Q: Which surface of the target does this nanobody cover?

A: It lies across strands and neighbouring helices of a plasmid stabilization protein from Mesorhizobium, where aromatic and charged side chains sit close together.

Q: The target sequence is: MSYRVFFSRSAEEDFLSIIDFIAADNPARAFSFVDDLQRRVVELLAAFPKSGRSYGSFRYTVFGNYVVAYDIDETSKAVYVLLVSEGHRLWREVLDGRT

The starting binder, our first reference, is: QVKLEESGGGLVQAGGSLRLSCAASGSISSLSVMGWFRQAPGKEREFVADIYLRDGFTYYADSVKGRFTIYRDNYKNTVYLQMNSLKPEDTAVYYCNAGDGDRRKHYWGQGTQVTVSS

Structure prediction before any mutation:
């Protein structure tokens, strides 16, 4: 394992918002979708955190319709996930306001 | 601002078991993951196991899969590492680690020694 992946409270709230959006039809599917998304994010970013595209000092990558924005601390080999958003949204403005 | 206190280390014969504990205190509401690393003499610190605090997802190093279990106390900010079928190669100082995504920091405990005699 090259990097440890951590989530901000705001990023965890983003997951809850995704759960709420999907759960209107199927609550079990909403939880399983988000749990799978989180697992895929951790697996990719722990191994290949530099594969994301740049946005200022941050990076982002895409999982289906979702953008995941994060920061890398090379000194401590840590990745900090700061935002999970649908790609249609003004996620860059949201990210800038969180940082 | 976050303090991690490990306990449960000690001397045990090969094949035995130990349970490590890590208690977190301070500004801990924004911690997203807790876990364990270890460092044997003359080697680099290596990952052992993680548990994600939102959903309980766990991740293990290949060298400990099937022998070690990480889990969390529902009522305490404490994470445990149950270590079964211990081998001399598991001898190391075990360090608790916790990550705070809001502050972009992670924290280390002082370590607890585990010694497995052959």
């Amino acid at each position: 394992m090259s990097y440890r992946v951590f989530f901000s409270r705001s990023a965890e709230e983003d997951f809850l918002s995704i759960i709420d959006f999907i759960a209107a039809d199927n609550p079990a599917r909403a939880f399983s979708f988000v749990d799978d998304l989180q697992r895929r994010v951790v697996e990719l970013l722990a191994a290949f955190p530099k594969s994301g595209r740049s946005y200022g000092s941050f990076r982002y990558t895409v999982f289906g319709n979702y953008v995941v924005a994060y920061d890398i601390d090379e000194t401590s080999k840590a990745v900090y996930v700061l935002l999970v958003s649908e790609g249609h949204r003004l996620w860059r403005e949201v990210l800038d306001g969180r940082t | 601002q976050v303090k991690l206190e490990e306990s449960g280390g000690g001397l045990v014969q090969a094949g035995g078991s130990l349970r490590l504990s890590c208690a977190a205190s301070g500004s801990i509401s924004s911690l997203s993951v807790m876990g364990w690393f270890r460092q044997a003499p003359g080697k680099e610190r290596e990952f052992v196991a993680d548990i994600y605090l939102r959903d309980g997802f766990t991740y293990y190093a290949d060298s400990v899969k099937g022998r070690f279990t990480i889990y969390r106390d529902n009522y305490k900010n404490t994470v445990y590492l149950q270590m079964n079928s211990l081998k001399p190669e598991d001898t190391a100082v075990y360090y608790c680690n916790a990550g705070d995504g809001d502050r972009r920091k992670h924290y280390w405990g002082q370590g607890t020694q585990v010694t497995v005699s052959s």

How should I read the comparisons?

A: Every structure and binding outcome here comes from computation rather than experiment. Each mutant is built on the reference, the best design so far, and compared with it. Numbering runs sequentially along each chain, not by an antibody scheme.

Q: Binder Phe57, in CDR2, rests against target Arg39. Is F57R harmful or helpful?

A: Neither, by the prediction, so the reference stays. The arginine forms a salt bridge with target Asp35 and a hydrogen bond with target Gln38, but binder Tyr52 loses its bond to the backbone of target Val5. Gain and loss may cancel.

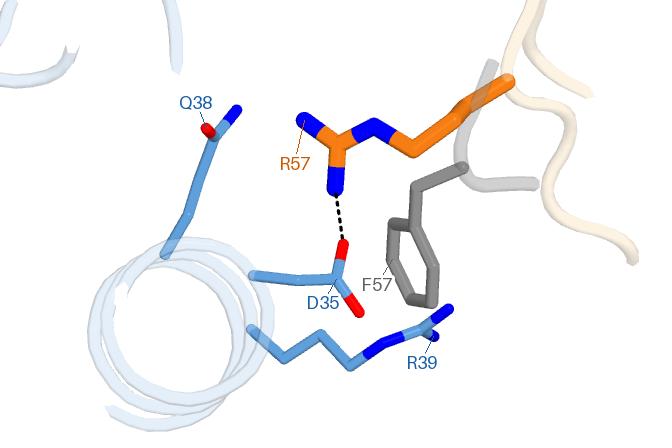
F57R beside target Asp35, Gln38 and Arg39, with the old side chain gray, the new one orange and target residues blue. In every panel, a dashed line is a polar contact in that particular model; some don't hold up in repeat predictions, and the text doesn't count them.

Q: Binder Asp50 in CDR2 forms a salt bridge with target Arg4, and Gly99 in CDR3 grazes target Phe6. Does D50T/G99P reduce affinity?

A: Yes, predicted affinity falls, and the pair is dropped. The mutant cannot be placed reliably on the target. Losing the charge pair or stiffening CDR3 could each be responsible.

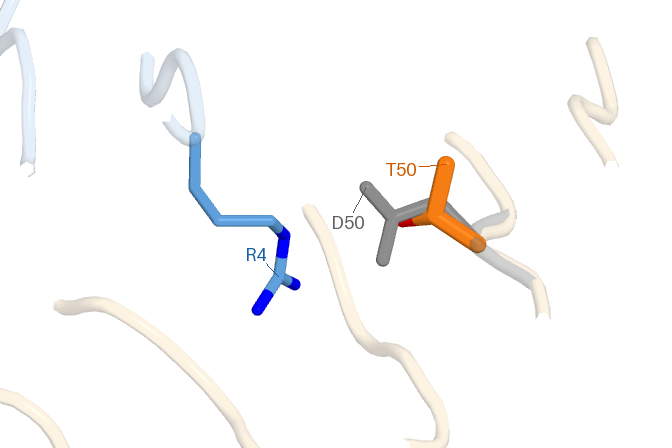
D50T overlaid on the reference pose, beside target Arg4.

Q: Binder Ala98 in CDR3 only brushes target Phe6. What is the expected outcome of A98S?

A: Greatly improved predicted binding, making this the reference. The serine itself just skims target Arg4 and Phe6. Elsewhere, binder Tyr59 gains a hydrogen bond to the backbone of target Arg39 and contact with target Glu43, while binder Gly101 bonds backbone to backbone with target Phe7. The benefit seems indirect, perhaps through how the loops settle.

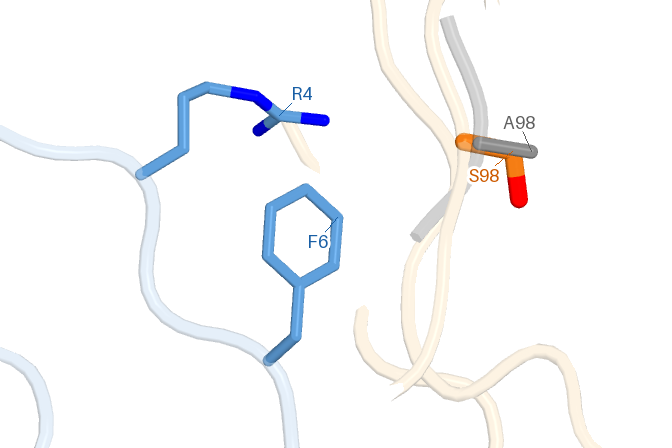
A98S with target Arg4 and Phe6.

Q: In CDR2, Tyr52 bonds to the target's Val5 backbone and lies against its Phe7 and Val42. Binder Tyr59 bonds to the target's Arg39 backbone and contacts its Val42 and Glu43. How do you rate Y52M/Y59M?

A: Very harmful, according to the model, so both tyrosines stay. No dependable binding arrangement emerges. Methionine lacks both the ring and the hydroxyl, which may explain this, though the two positions cannot be judged separately.

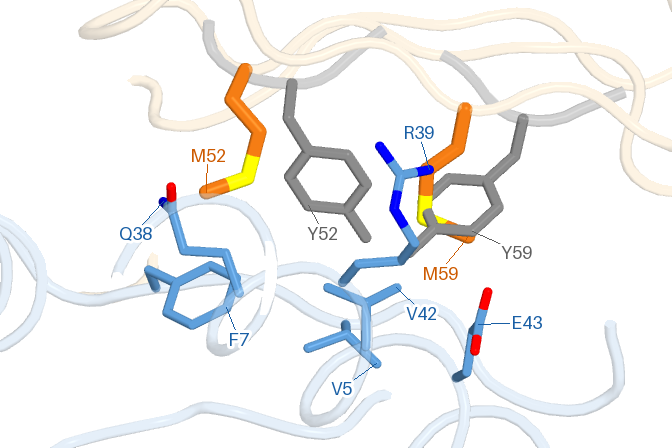
Y52M/Y59M with target Val5, Phe7, Arg39, Val42 and Glu43.

Q: Ser32 in CDR1 sits against target Phe7 and hydrogen-bonds to its backbone. Is the S32P mutant worse at binding than the reference?

A: Yes, it is predicted to be far worse, and is discarded. Its placement is uncertain. Proline cannot donate a hydrogen bond and restricts the loop, either of which could matter.

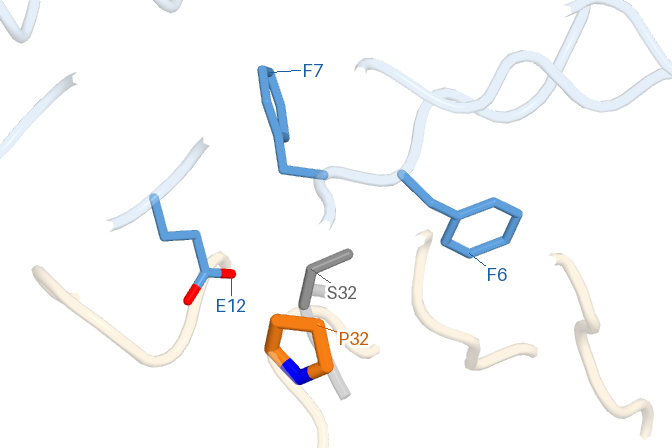
S32P with target Phe6, Phe7 and Glu12.

Q: Arg54 in CDR2 contacts the target's Glu12 and Phe15, forms a salt bridge with its Asp35 and hydrogen-bonds to its Gln38. With R54E, would the complex be more or less stable?

A: Much less stable in the model, so the reference holds. The glutamate hardly reaches target Glu12 and Leu16, the binder shifts, and its Ser32 loses hold of target Phe7. Repulsion from target Glu12 and Asp35 is a likely cause.

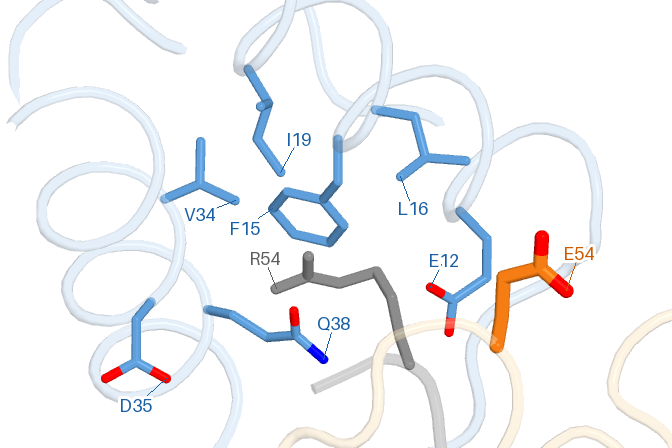
R54E with target Glu12, Phe15, Leu16, Asp35 and Gln38.

Q: Asp102 in CDR3 lies against target Ser8 and Arg9, hydrogen-bonding to that arginine's backbone and pairing with its charge. Is D102K harmful or helpful?

A: Strongly harmful, the prediction suggests, and aspartate stays. The new contacts cannot be trusted, but a positive lysine would plausibly repel target Arg9.

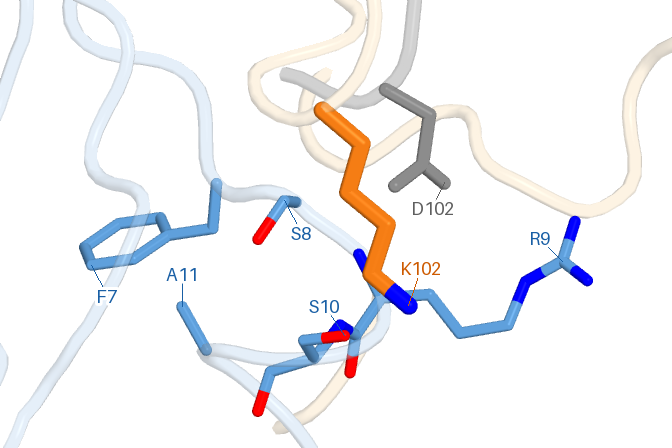
D102K overlaid on the reference pose, near target Phe7, Ser8 and Arg9.

Q: Lys105 in CDR3 hydrogen-bonds through its own backbone to target Tyr80. Does K105R reduce affinity?

A: No, predicted affinity is about the same, and the reference keeps lysine. Arginine makes the same bond, presumably because a backbone contact can survive a similar side chain.

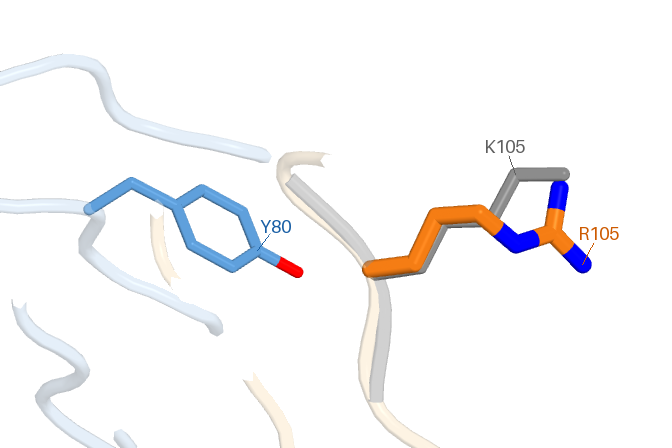
K105R with target Tyr80.

Q: Back to binder Ser32, which touches target Phe7 and bonds to its backbone. What do you expect from S32A?

A: Sharply diminished predicted binding, so serine is retained. Again there is no reliable placement. Since alanine fares badly without proline's rigidity, the missing hydroxyl is the simplest explanation for both mutants.

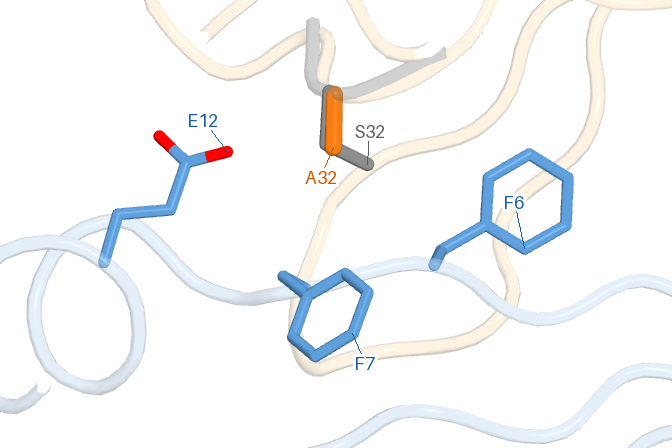
S32A overlaid on the reference pose, near target Phe6, Phe7 and Glu12.

Q: Val33 in CDR1 rests on target Phe6, while binder Arg54 still engages target Glu12, Phe15, Asp35 and Gln38. How do you rate V33L/R54L?

A: Beneficial, as computed, and it becomes the reference. Binder Leu33 reaches target Arg4 and Phe6, and binder Leu54 settles against target Glu12 and Leu16. Binder Phe57 gains contact with target Gln38, though binder Tyr59 loses its hydrogen bond to the target backbone. Nonpolar packing may outweigh the lost polar bonds, but neither leucine can be credited alone.

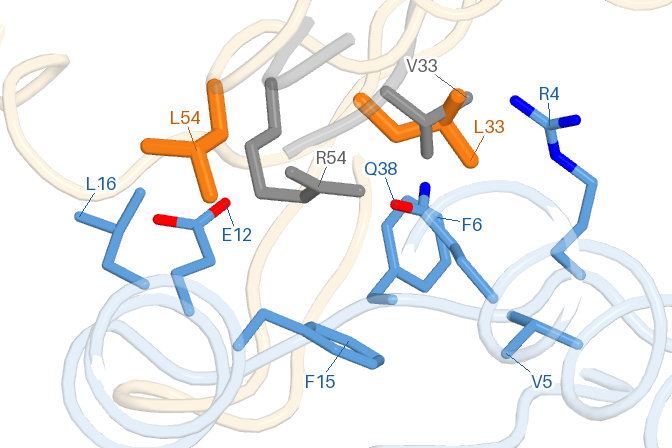
V33L/R54L with target Arg4, Phe6, Glu12, Phe15 and Leu16.

Q: In CDR3, Gly99 grazes target Phe6 and Gly101 bonds to the backbone of target Phe7. Is G99E/G101F worse at binding than the reference?

A: Yes, far worse in the prediction, so the glycines stay. No convincing complex is modelled. The loop may need glycine's small size or flexibility at one or both positions.

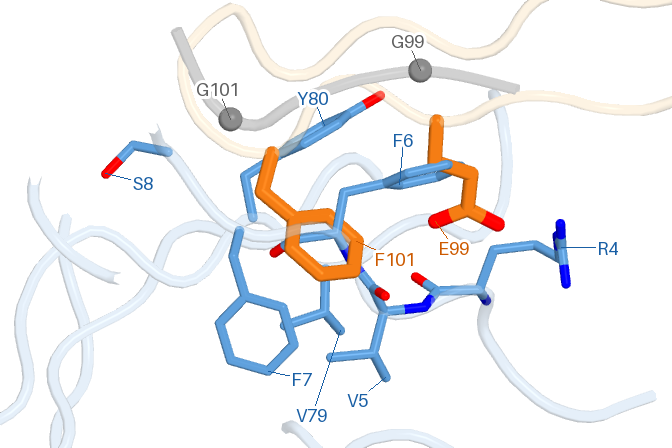
G99E/G101F overlaid on the reference pose, near target Phe6, Phe7 and Tyr80.

Q: His106 in CDR3 contacts target Phe6 and Ser76, hydrogen-bonding to that serine's side chain and backbone. Would H106D make the complex more or less stable?

A: Less stable, as modelled, and it is not kept. Aspartate still touches target Phe6 but loses target Ser76, perhaps because it is shorter and cannot donate hydrogen bonds from its side chain.

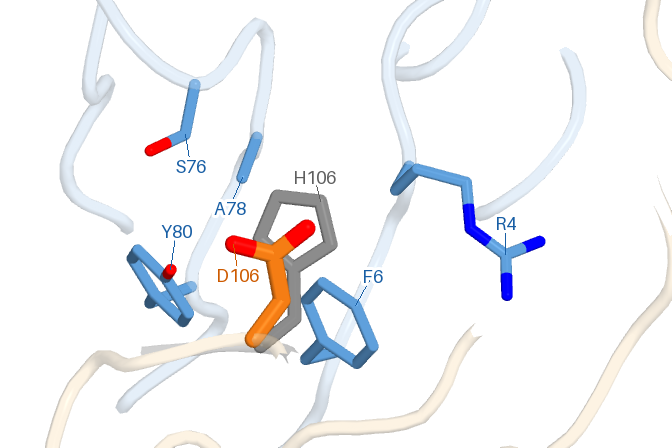
H106D with target Phe6, Ser76 and Tyr80.

Q: Binder Phe57 now lies against target Gln38 and Arg39. Is F57L harmful or helpful?

A: Helpful, by the prediction, and this is the new reference. Leucine touches the same residues, so the contacts do not explain the gain. An aromatic ring appears unnecessary here.

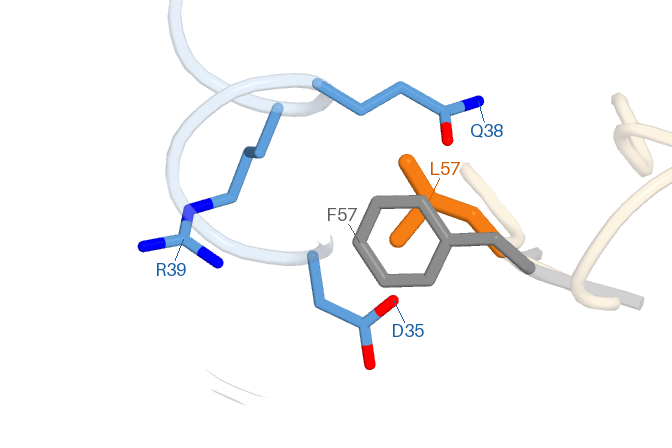
F57L with target Asp35, Gln38 and Arg39.

Q: Binder Asp50 still has its salt bridge with target Arg4. Does D50N reduce affinity?

A: Yes, computed affinity drops steeply, so aspartate stays. Asparagine makes only glancing contact with that arginine. It is nearly the same size but neutral, which points to the charge and fits the loss with D50T/G99P.

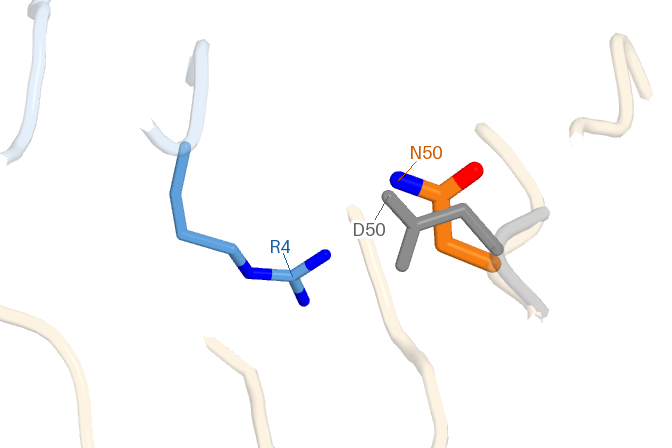
D50N with target Arg4.

Q: Binder Lys105 bonds through its backbone to target Tyr80, and binder His106 engages target Phe6 and Ser76. What is the expected outcome of K105W/H106I?

A: Much weaker predicted binding, and the pair is set aside. Its position on the target is unresolved. Losing histidine's hydrogen bonds would fit H106D, but the bulky tryptophan may also contribute.

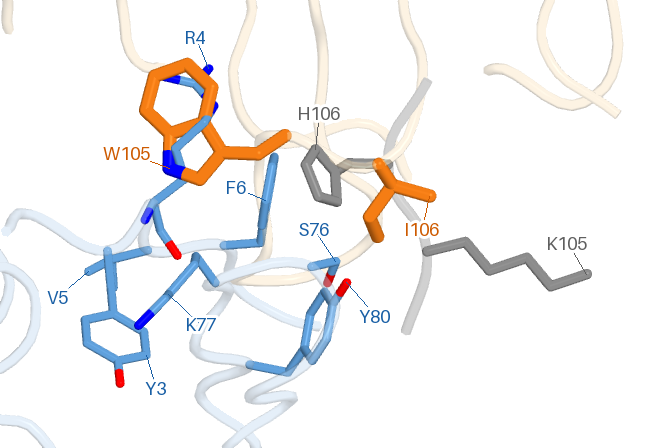
K105W/H106I overlaid on the reference pose, near target Phe6, Ser76 and Tyr80.

Q: Asp55 in CDR2 sits close to target Asp35, which is also negative. How do you rate D55T?

A: Beneficial in the model, and it becomes the reference. Threonine touches and hydrogen-bonds to target Gln38. Binder Tyr52 also reaches that glutamine, binder Leu54 meets target Phe15, and binder His106 bonds to target Tyr80.

In exchange, binder Asn97 loses its packing against target Arg4, and the backbones of binder Gly101 and Arg104 lose their bonds to target Phe7 and Tyr80, respectively. Replacing charge repulsion with a neutral hydrogen bond probably tips the balance.

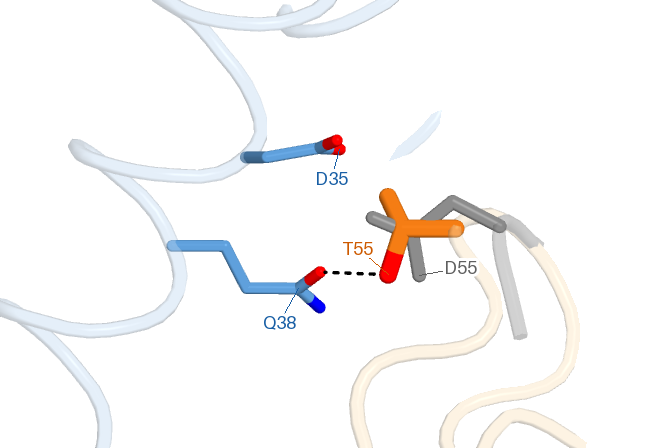
D55T with target Asp35 and Gln38.

Q: Which design is best overall?

A: The one carrying V33L/R54L/D55T/F57L/A98S. It is predicted to bind far better than the start, with a confidently modelled interface.

Its sequence is: QVKLEESGGGLVQAGGSLRLSCAASGSISSLSLMGWFRQAPGKEREFVADIYLLTGLTYYADSVKGRFTIYRDNYKNTVYLQMNSLKPEDTAVYYCNSGDGDRRKHYWGQGTQVTVSS

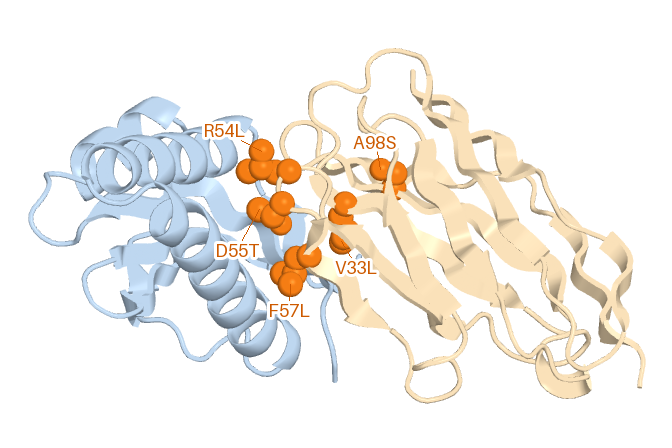
The final complex, with the target pale blue, the binder pale orange and side chains that differ from the start as orange spheres.

Q: What does this target want from a binder?

A: Along the target's first strand and just beyond it, the predictions favor acidic binder residues at 50 and 102, facing target Arg4 and Arg9, and serine at 32, bonding to the target backbone. They also favor keeping the binder's Tyr52 and Tyr59 pair and His106, with serine at 98 as apparently indirect support.

Against the target's helices, they favor uncharged CDR2 side chains: leucine at 57, threonine at 55, and leucine at 54, at least alongside binder Leu33. They argue against placing like charges together, neutralizing binder Asp50, removing the hydroxyl of binder Ser32, or replacing both CDR3 glycines at 99 and 101 with larger residues.